Designing a Minibinder for a Nucleotide Pyrophosphohydrolase

The target is a nucleotide pyrophosphohydrolase from Fumia xinanensis. Its binding site is a largely nonpolar surface formed by helices and adjoining loops, with a few charged side chains among them.

Target sequence: MTIRYLQQYIRDKDHHPEASREYFLKLAEEVGELARAMGKNPPPATEETVKGSVEEEIWDVIYYALALANCYDIDIERWILVKEALSREKYGGPAFTSPNNDE

The starting design is a 93-residue minibinder: DDEEQLERYEVLLELLKILDVIFEVLVQFLEKMLEELKKGDDDSDDDKDFIKKIEKSIEQIKKAGEKVKKKIKKLKEKIEKLEKKEEEEEKHH

A model of the two together, with the target as the first chain:
């Protein structure tokens, strides 16, 4: 399973680019929840302790980060490659676009 | 049981590695979004509030990212210790 597969999966079930600010606000909330969970320094989750765990909050953060990226048609895997290329000054990077494009 | 514990540490480590990569891309994306919003002529209260939320979230994500990097390092050390403990126990059987 790849990040690109997850982005497509999320786009197919949950894609409302006109509400991109709502995806951002959920992302910010989940980062806060992750920070709180990590601050407890818990052991790795079990099937019985997965609720509220660091592992669960990581998945929630990833979900909303990818949903937000979908609103702007950002391919996260491609951005990783572009970031490495920009460090070497080989590529100009993806253009930032408005979330409500028909594409 | 020790093998299940080691596996749980390895799963958490892999999740944190993925998150670390996503945080780095996300910070760049949010900084670009912030730059575009600040270029606008609109001085509306809604846009000013959203800009502040983005700025706060960038700092929050950077801070969380530092904690993620530290946790990755600690988990690698923990996994190494658990692997060595299993090797020593096998040698005594």
């Amino acid at each position: 399973m790849t990040i690109r597969y997850l982005q497509q999966y999320i786009r197919d079930k949950d894609h409302h680019p006109e509400a991109s600010r709502e995806y951002f606000l959920k992302l910010a909330e989940e980062v806060g929840e992750l920070a709180r969970a990590m601050g407890k320094n818990p052991p790795p989750a079990t099937e019985e302790t997965v609720k509220g765990s660091v592992e669960e909050e990581i998945w929630d953060v990833i979900y909303y980060a990818l949903a937000l990226a979908n609103c702007y048609d950002i391919d996260i895997e491609r951005w990783i490659l572009v970031k490495e290329a920009l460090s070497r000054e080989k590529y100009g990077g993806p253009a930032f676009t408005s979330p409500n494009n028909d594409e | 049981d020790d093998e299940e514990q080691l596996e749980r540490y390895e799963v958490l480590l892999e999740l944190l590695k993925i998150l670390d990569v996503i945080f780095e891309v996300l910070v760049q994306f949010l900084e670009k979004m912030l730059e575009e919003l600040k270029k606008g002529d609109d001085d509306s209260d809604d846009d000013k509030d959203f800009i502040k939320k983005i700025e706060k979230s960038i700092e929050q994500i950077k801070k969380a990212g530092e904690k993620v990097k530290k946790k990755i390092k600690k988990l690698k050390e923990k996994i190494e210790k658990l692997e060595k403990k299993e090797e020593e126990e096998e040698k005594h059987h």

Binder helix 1 runs from the target loop at P44 and T46, past target I58 and I62, to target Y72 and W79. Binder helix 2 meets target R21, F24, V31, M38 and N41.

All structures and binding effects described here are predicted by computation, not measured in a laboratory. Each candidate is made from the baseline, meaning the best design so far, and compared with it. Mutations are always in the binder.

1. What does I54→Y do to binding? Result: Nothing notable; predicted binding holds steady. On helix 2, tyrosine rests against target F24 as isoleucine does. Nearby, binder L26 trades target L27 for A65, binder I22 and I61 gain target L66 and L27 respectively, and binder F29 loses target L68. The larger ring seems to be accommodated without net benefit, and the starting design remains the baseline.

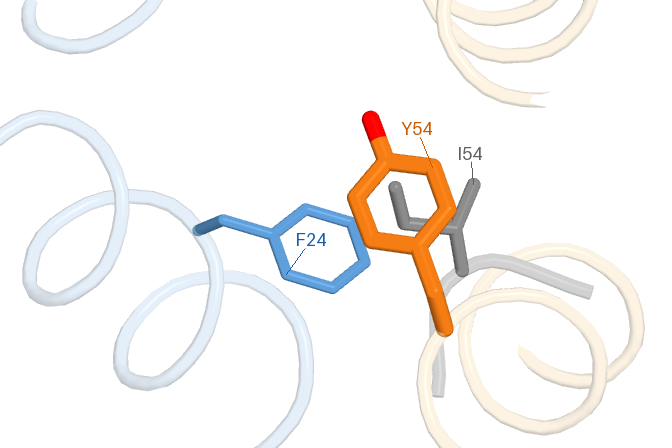
I54→Y beside target F24, with the old side chain in gray, the new one in orange and the target residue in blue. Here and below, any dashes link polar atoms that lie close in one sampled model; a bond that most other predictions lack is treated as absent in the text.

2. Any binding penalty from I22→R? Result: Yes, a large predicted penalty. Isoleucine on helix 1 lies against target I62, whereas the arginine candidate cannot be placed reliably on the target. A long, charged side chain probably suits this nonpolar patch poorly, since burying a charge means stripping away its water. The mutation is dropped.

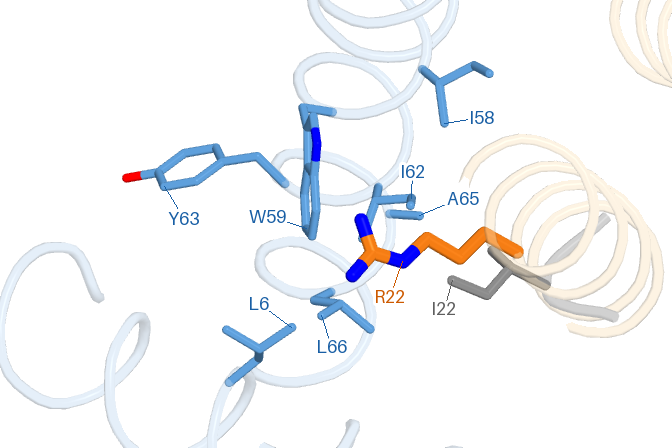
I22→R laid onto the baseline pose, among target residues including L6, I58, I62 and L66.

3. Is binding to the target preserved, improved, or reduced following F50→Q? Result: Greatly reduced, in the prediction. Phenylalanine on helix 2 contacts target R21 and F24; with glutamine, no dependable bound arrangement emerges. An aromatic ring can lie against both another ring and the flat end of an arginine, a role the smaller, polar amide likely cannot fill. Binder F50 stays.

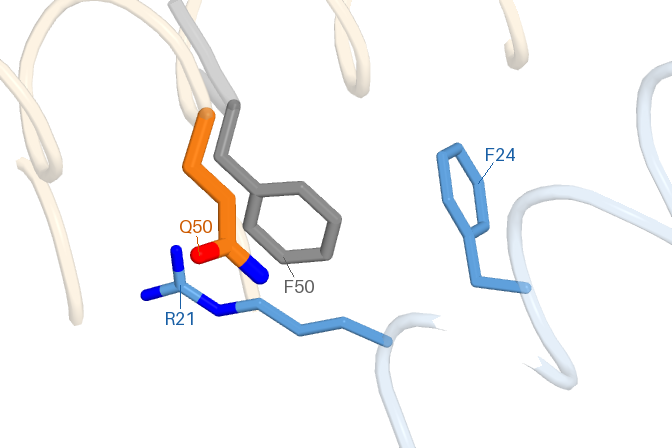
F50→Q laid onto the baseline pose, next to target R21 and F24.

4. What does E36→D do to binding? Result: Modelled binding stays about level. Neither acidic side chain makes a lasting target contact from this helix 1 position, which may be why shortening it matters little. Binder I18 picks up target I62, without evident benefit. The baseline is unchanged.

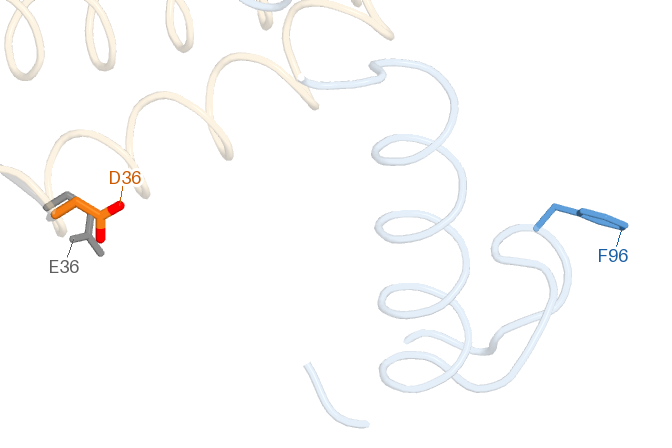
E36→D, shown with target F96.

5. Any binding penalty from R8→I? Result: Yes, a heavy one is predicted. Arginine, early in helix 1, lies along target loop residues P44 and T46. With isoleucine, the binder's placement becomes uncertain. A short, branched side chain may lack the reach or polarity that suits this loop, though there are no trustworthy new contacts to confirm it. Arginine is retained.

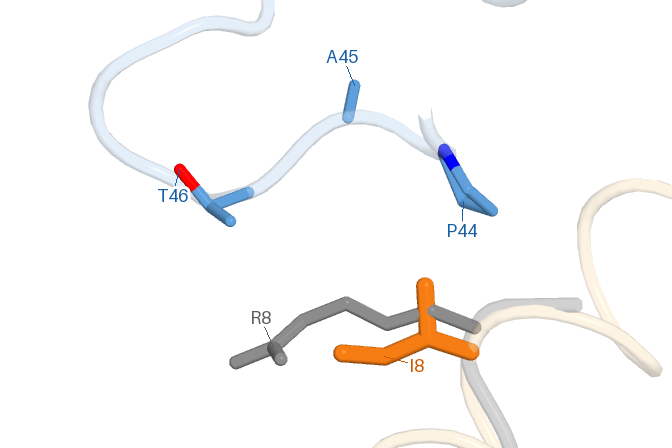
R8→I laid onto the baseline pose, beside target P44, A45 and T46.

6. Is binding preserved, improved, or reduced following E24→F? Result: Preserved, as computed. Glutamate on helix 1 forms a salt bridge with target K83, and phenylalanine instead leans against that lysine. Lysine has a hydrocarbon stem beneath its charged tip, so nonpolar contact may replace the charge pair, or the pair may contribute little to begin with. The mutation is not carried forward.

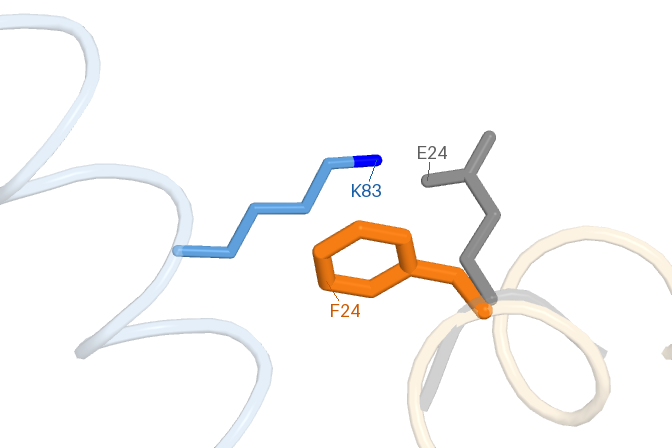
E24→F next to target K83.

7. What does I54→F do to binding? Result: No notable change is predicted. The new ring keeps isoleucine's contact with target F24. Binder I22, L26 and I61 gain target I3, A65 and L27 respectively, while binder F29 loses target L68. As with tyrosine, extra bulk appears to rearrange the interface without improving it. The baseline stands.

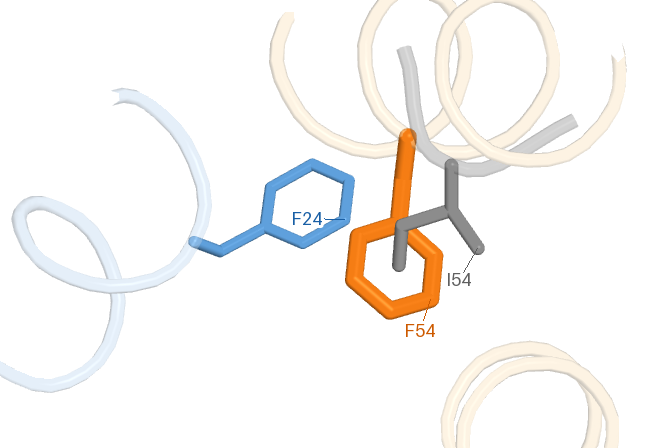
I54→F next to target F24.

8. Any binding penalty from E24→L with K32→I? Result: None is predicted, and no bonus either. Leucine exchanges the salt bridge to target K83 for simple side-chain contact. Further along helix 1, binder K32 has no stable partner, and its replacement only grazes target W79. The added nonpolar surface probably buries too little to help. Neither mutation is kept.

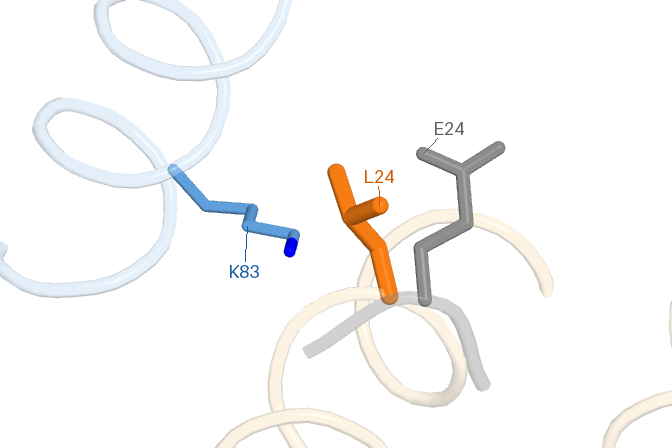
E24→L next to target K83.

9. Is binding preserved, improved, or reduced following R8→H? Result: Sharply reduced, by prediction. Histidine keeps target T46 but loses P44, while binder I18 gains target I62. The shorter side chain covers less of the loop, which may matter in this design, although so modest a contact change does not fully explain the size of the drop. The baseline keeps arginine.

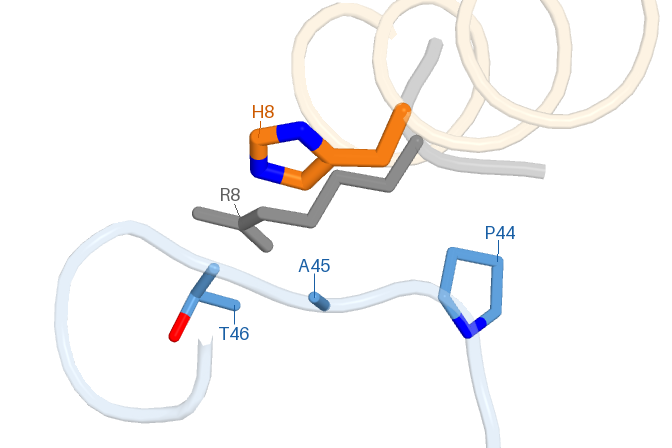
R8→H beside target P44, A45 and T46.

10. What does I22→S do to binding? Result: It weakens predicted binding severely. Serine replaces the isoleucine that meets target I62, and the candidate finds no convincing position on the target. Since both small, polar serine and large, charged arginine fare badly, the likely requirement is nonpolar bulk. Serine is discarded.

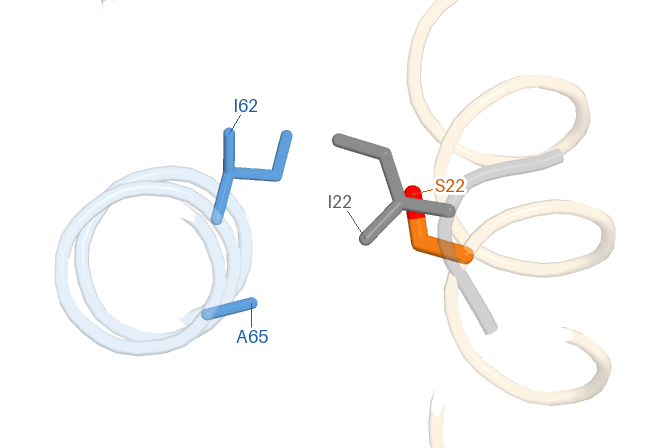
I22→S, shown with target I62 and A65.

11. Any binding penalty from F29→L? Result: None; it's a predicted bonus. Phenylalanine on helix 1 contacts target L68, Y72 and I74. Leucine keeps these and also reaches target A69, while binder L26 gains target A65 and binder I18 gains target I62. The smaller side chain may fit this nonpolar pocket better than a rigid ring, letting the helix settle against the target's alanines. F29→L joins the baseline.

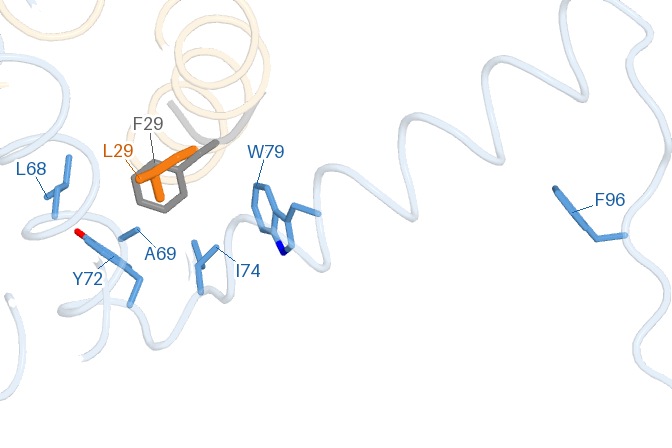
F29→L among target L68, A69, Y72, I74, W79 and F96.

12. Is binding preserved, improved, or reduced following R8→Q with I54→E? Result: Much reduced, as modelled. Glutamine holds target P44 but loses T46, and glutamate still meets target F24, now bringing a charge to its ring. Binder L12, L15 and I18 lose target P44, E55 and I62 respectively, while binder V21 gains target K83 and binder F23 gains target V31. Loosening at the start of helix 1 and the new charge are both plausible causes, but their effects cannot be separated. Both mutations are dropped.

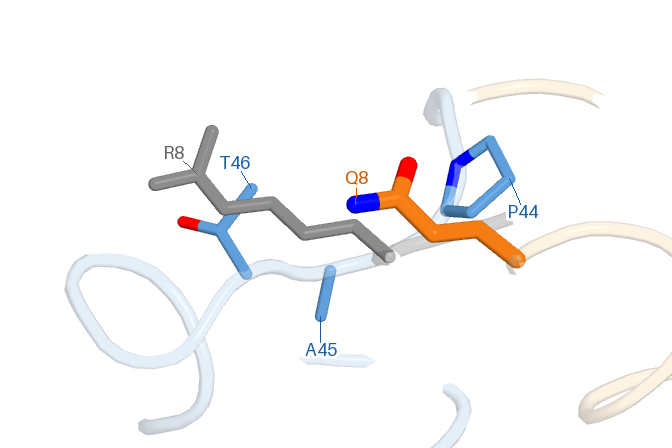
R8→Q beside target P44, A45 and T46.

13. What does I54→V do to binding? Result: Computed binding holds steady. Valine is one carbon smaller than isoleucine yet still touches target F24, which binder M33 now reaches too. A modest nonpolar side chain seems sufficient here. The baseline remains the design with F29→L alone.

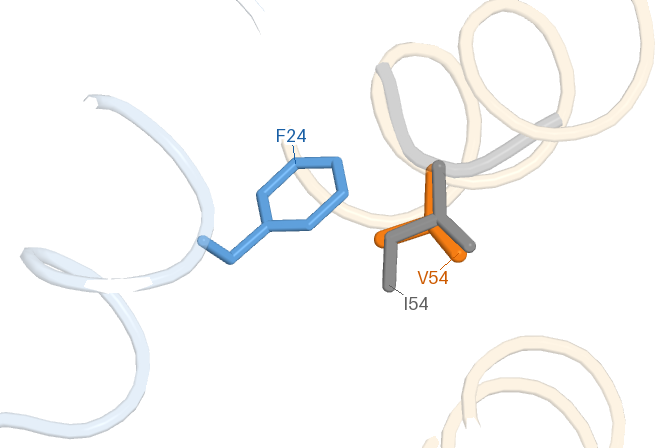
I54→V next to target F24.

14. Any binding penalty from I18→M with V25→P? Result: None; predicted binding improves. On helix 1, methionine keeps isoleucine's contact with target I62 and extends to target L6. Proline meets target I76, W79 and I80, just as valine does. Binder L19 also gains target I62, and binder I22 gains target I3. Methionine's length may help, and proline, which usually strains or bends a helix, may adjust the fit, but neither is tested alone. Both enter the baseline alongside F29→L.

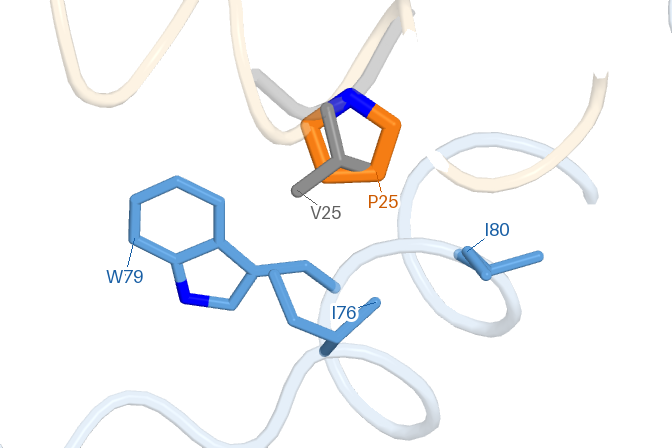
V25→P beside target I76, W79 and I80.

15. Is binding preserved, improved, or reduced following V21→M with K69→D? Result: Preserved, in the prediction. On helix 1, valine touches target I80 and methionine touches target I3 instead, apparently an even trade of nonpolar partners. Binder position 69, on helix 2, has no persistent target contact with either charge. Neither mutation is adopted.

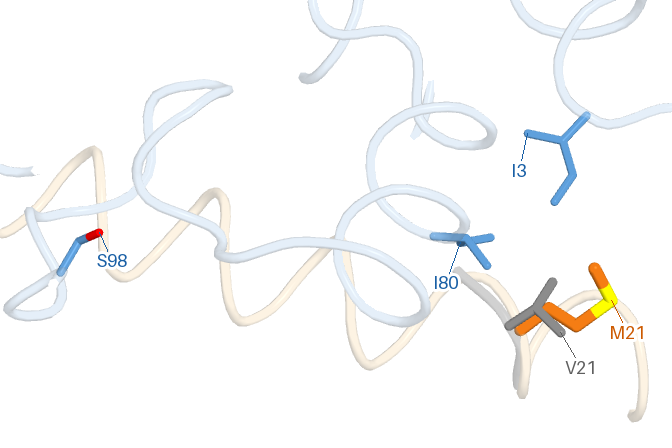
V21→M, shown with target I3, I80 and S98.

16. What do L19→M and I54→M do to binding? Result: They weaken predicted binding. Leucine on helix 1 contacts target I58, V61 and I62, and methionine loses I62. Binder position 54 keeps target F24, while binder K53 shifts from target F24 to L25. Binder F50 also gains target L25, and binder L12 gains target V54. Given the earlier tolerance at binder position 54, losing leucine's branched shape is the likelier cause, though this is not isolated. The baseline stands.

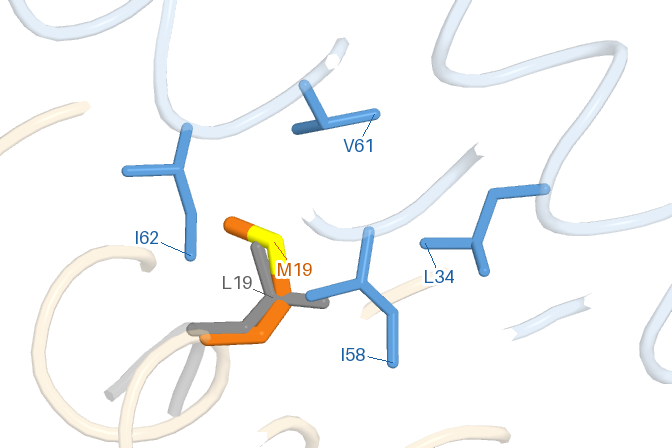
L19→M among target L34, I58, V61 and I62.

17. Any binding penalty from R8→H with K74→Q? Result: None is computed, and no bonus either. Histidine again holds target T46 and gives up P44. Binder position 74, on helix 2, has no regular target partner before or after. The contrast with candidate 9 could reflect either the changed baseline or the accompanying glutamine. The pair is not kept.

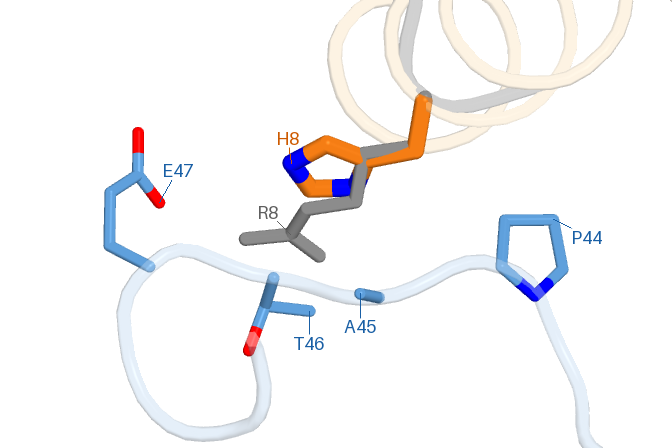
R8→H beside target P44, A45, T46 and E47.

18. Is binding preserved, improved, or reduced following R8→H alone? Result: Preserved, as modelled, so K74→Q is not needed to offset it. Histidine retains target T46 and loses P44, exactly as in candidate 9, so its own contacts do not explain the different outcome. The baseline now carries I18→M, V25→P and F29→L, which may secure helix 1 enough to make it less reliant on the loop. Arginine stays.

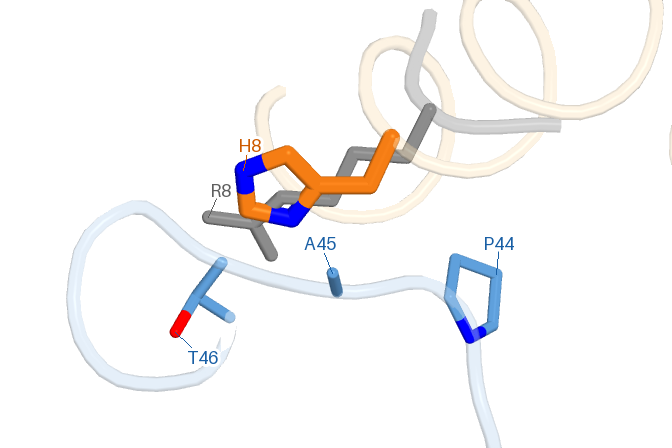
R8→H, shown with target P44, A45 and T46.

19. What do V21→Q and S57→T do to binding? Result: Little; expected binding is about the same. Valine's contact with target I80 gives way to a glutamine that only brushes target I3 and I80. On helix 2, threonine keeps serine's contact with target F24 and adds A28, perhaps through its extra methyl group. Binder I22 gains target L66. Small gains and losses may cancel, and neither mutation is carried forward.

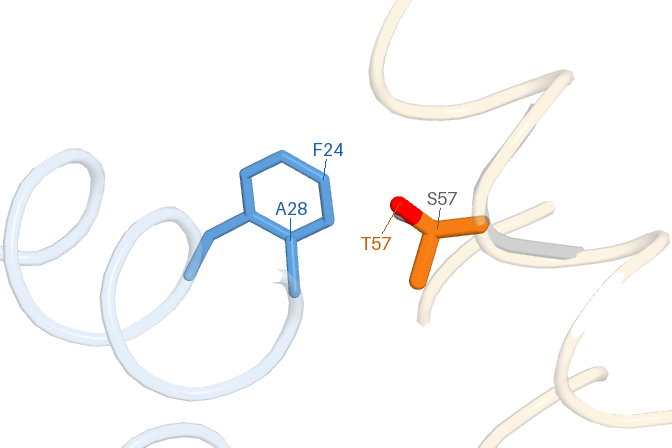
S57→T beside target F24 and A28.

The best design overall is candidate 14, which carries I18→M, V25→P and F29→L. It is predicted to bind far better than the starting design, and its interface is modelled with confidence.

Final sequence: DDEEQLERYEVLLELLKMLDVIFEPLVQLLEKMLEELKKGDDDSDDDKDFIKKIEKSIEQIKKAGEKVKKKIKKLKEKIEKLEKKEEEEEKHH

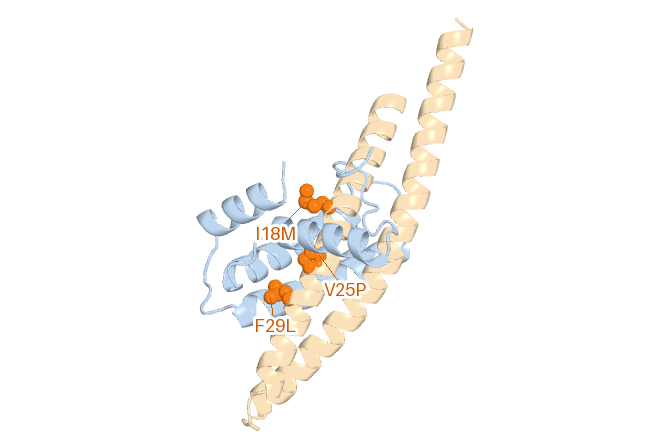
The final complex, with the target in pale blue, the binder in pale orange and the side chains from I18→M, V25→P and F29→L as orange spheres.

What does this target want from a binder?

The predictions favor a closely fitted nonpolar face on helix 1. Binder M18, L19 and I22 gather around target I62, with methionine also reaching target L6. Binder L29 suits the pocket of target L68, A69, Y72 and I74 better than phenylalanine does. Compact P25 on the binder meets target I76, W79 and I80, although its benefit is seen only together with M18.

On helix 2, the predictions favor aromatic F50 against target R21 and F24, near the salt bridge from binder D47 to target R21. Binder position 54 accepts valine, isoleucine, phenylalanine or tyrosine, with no reward for extra size. Elsewhere, binder position 24 can meet target K83 with an acidic or a nonpolar side chain, and positions 21 and 57 tolerate the changes tried. Arginine is the safest choice at binder position 8, where it spans target P44 and T46; histidine matches it only in the improved design.

The changes to avoid, by these predictions, are polar or charged replacements for binder I22, glutamine in place of F50, and isoleucine in place of R8, along with the pairs R8→Q with I54→E and L19→M with I54→M.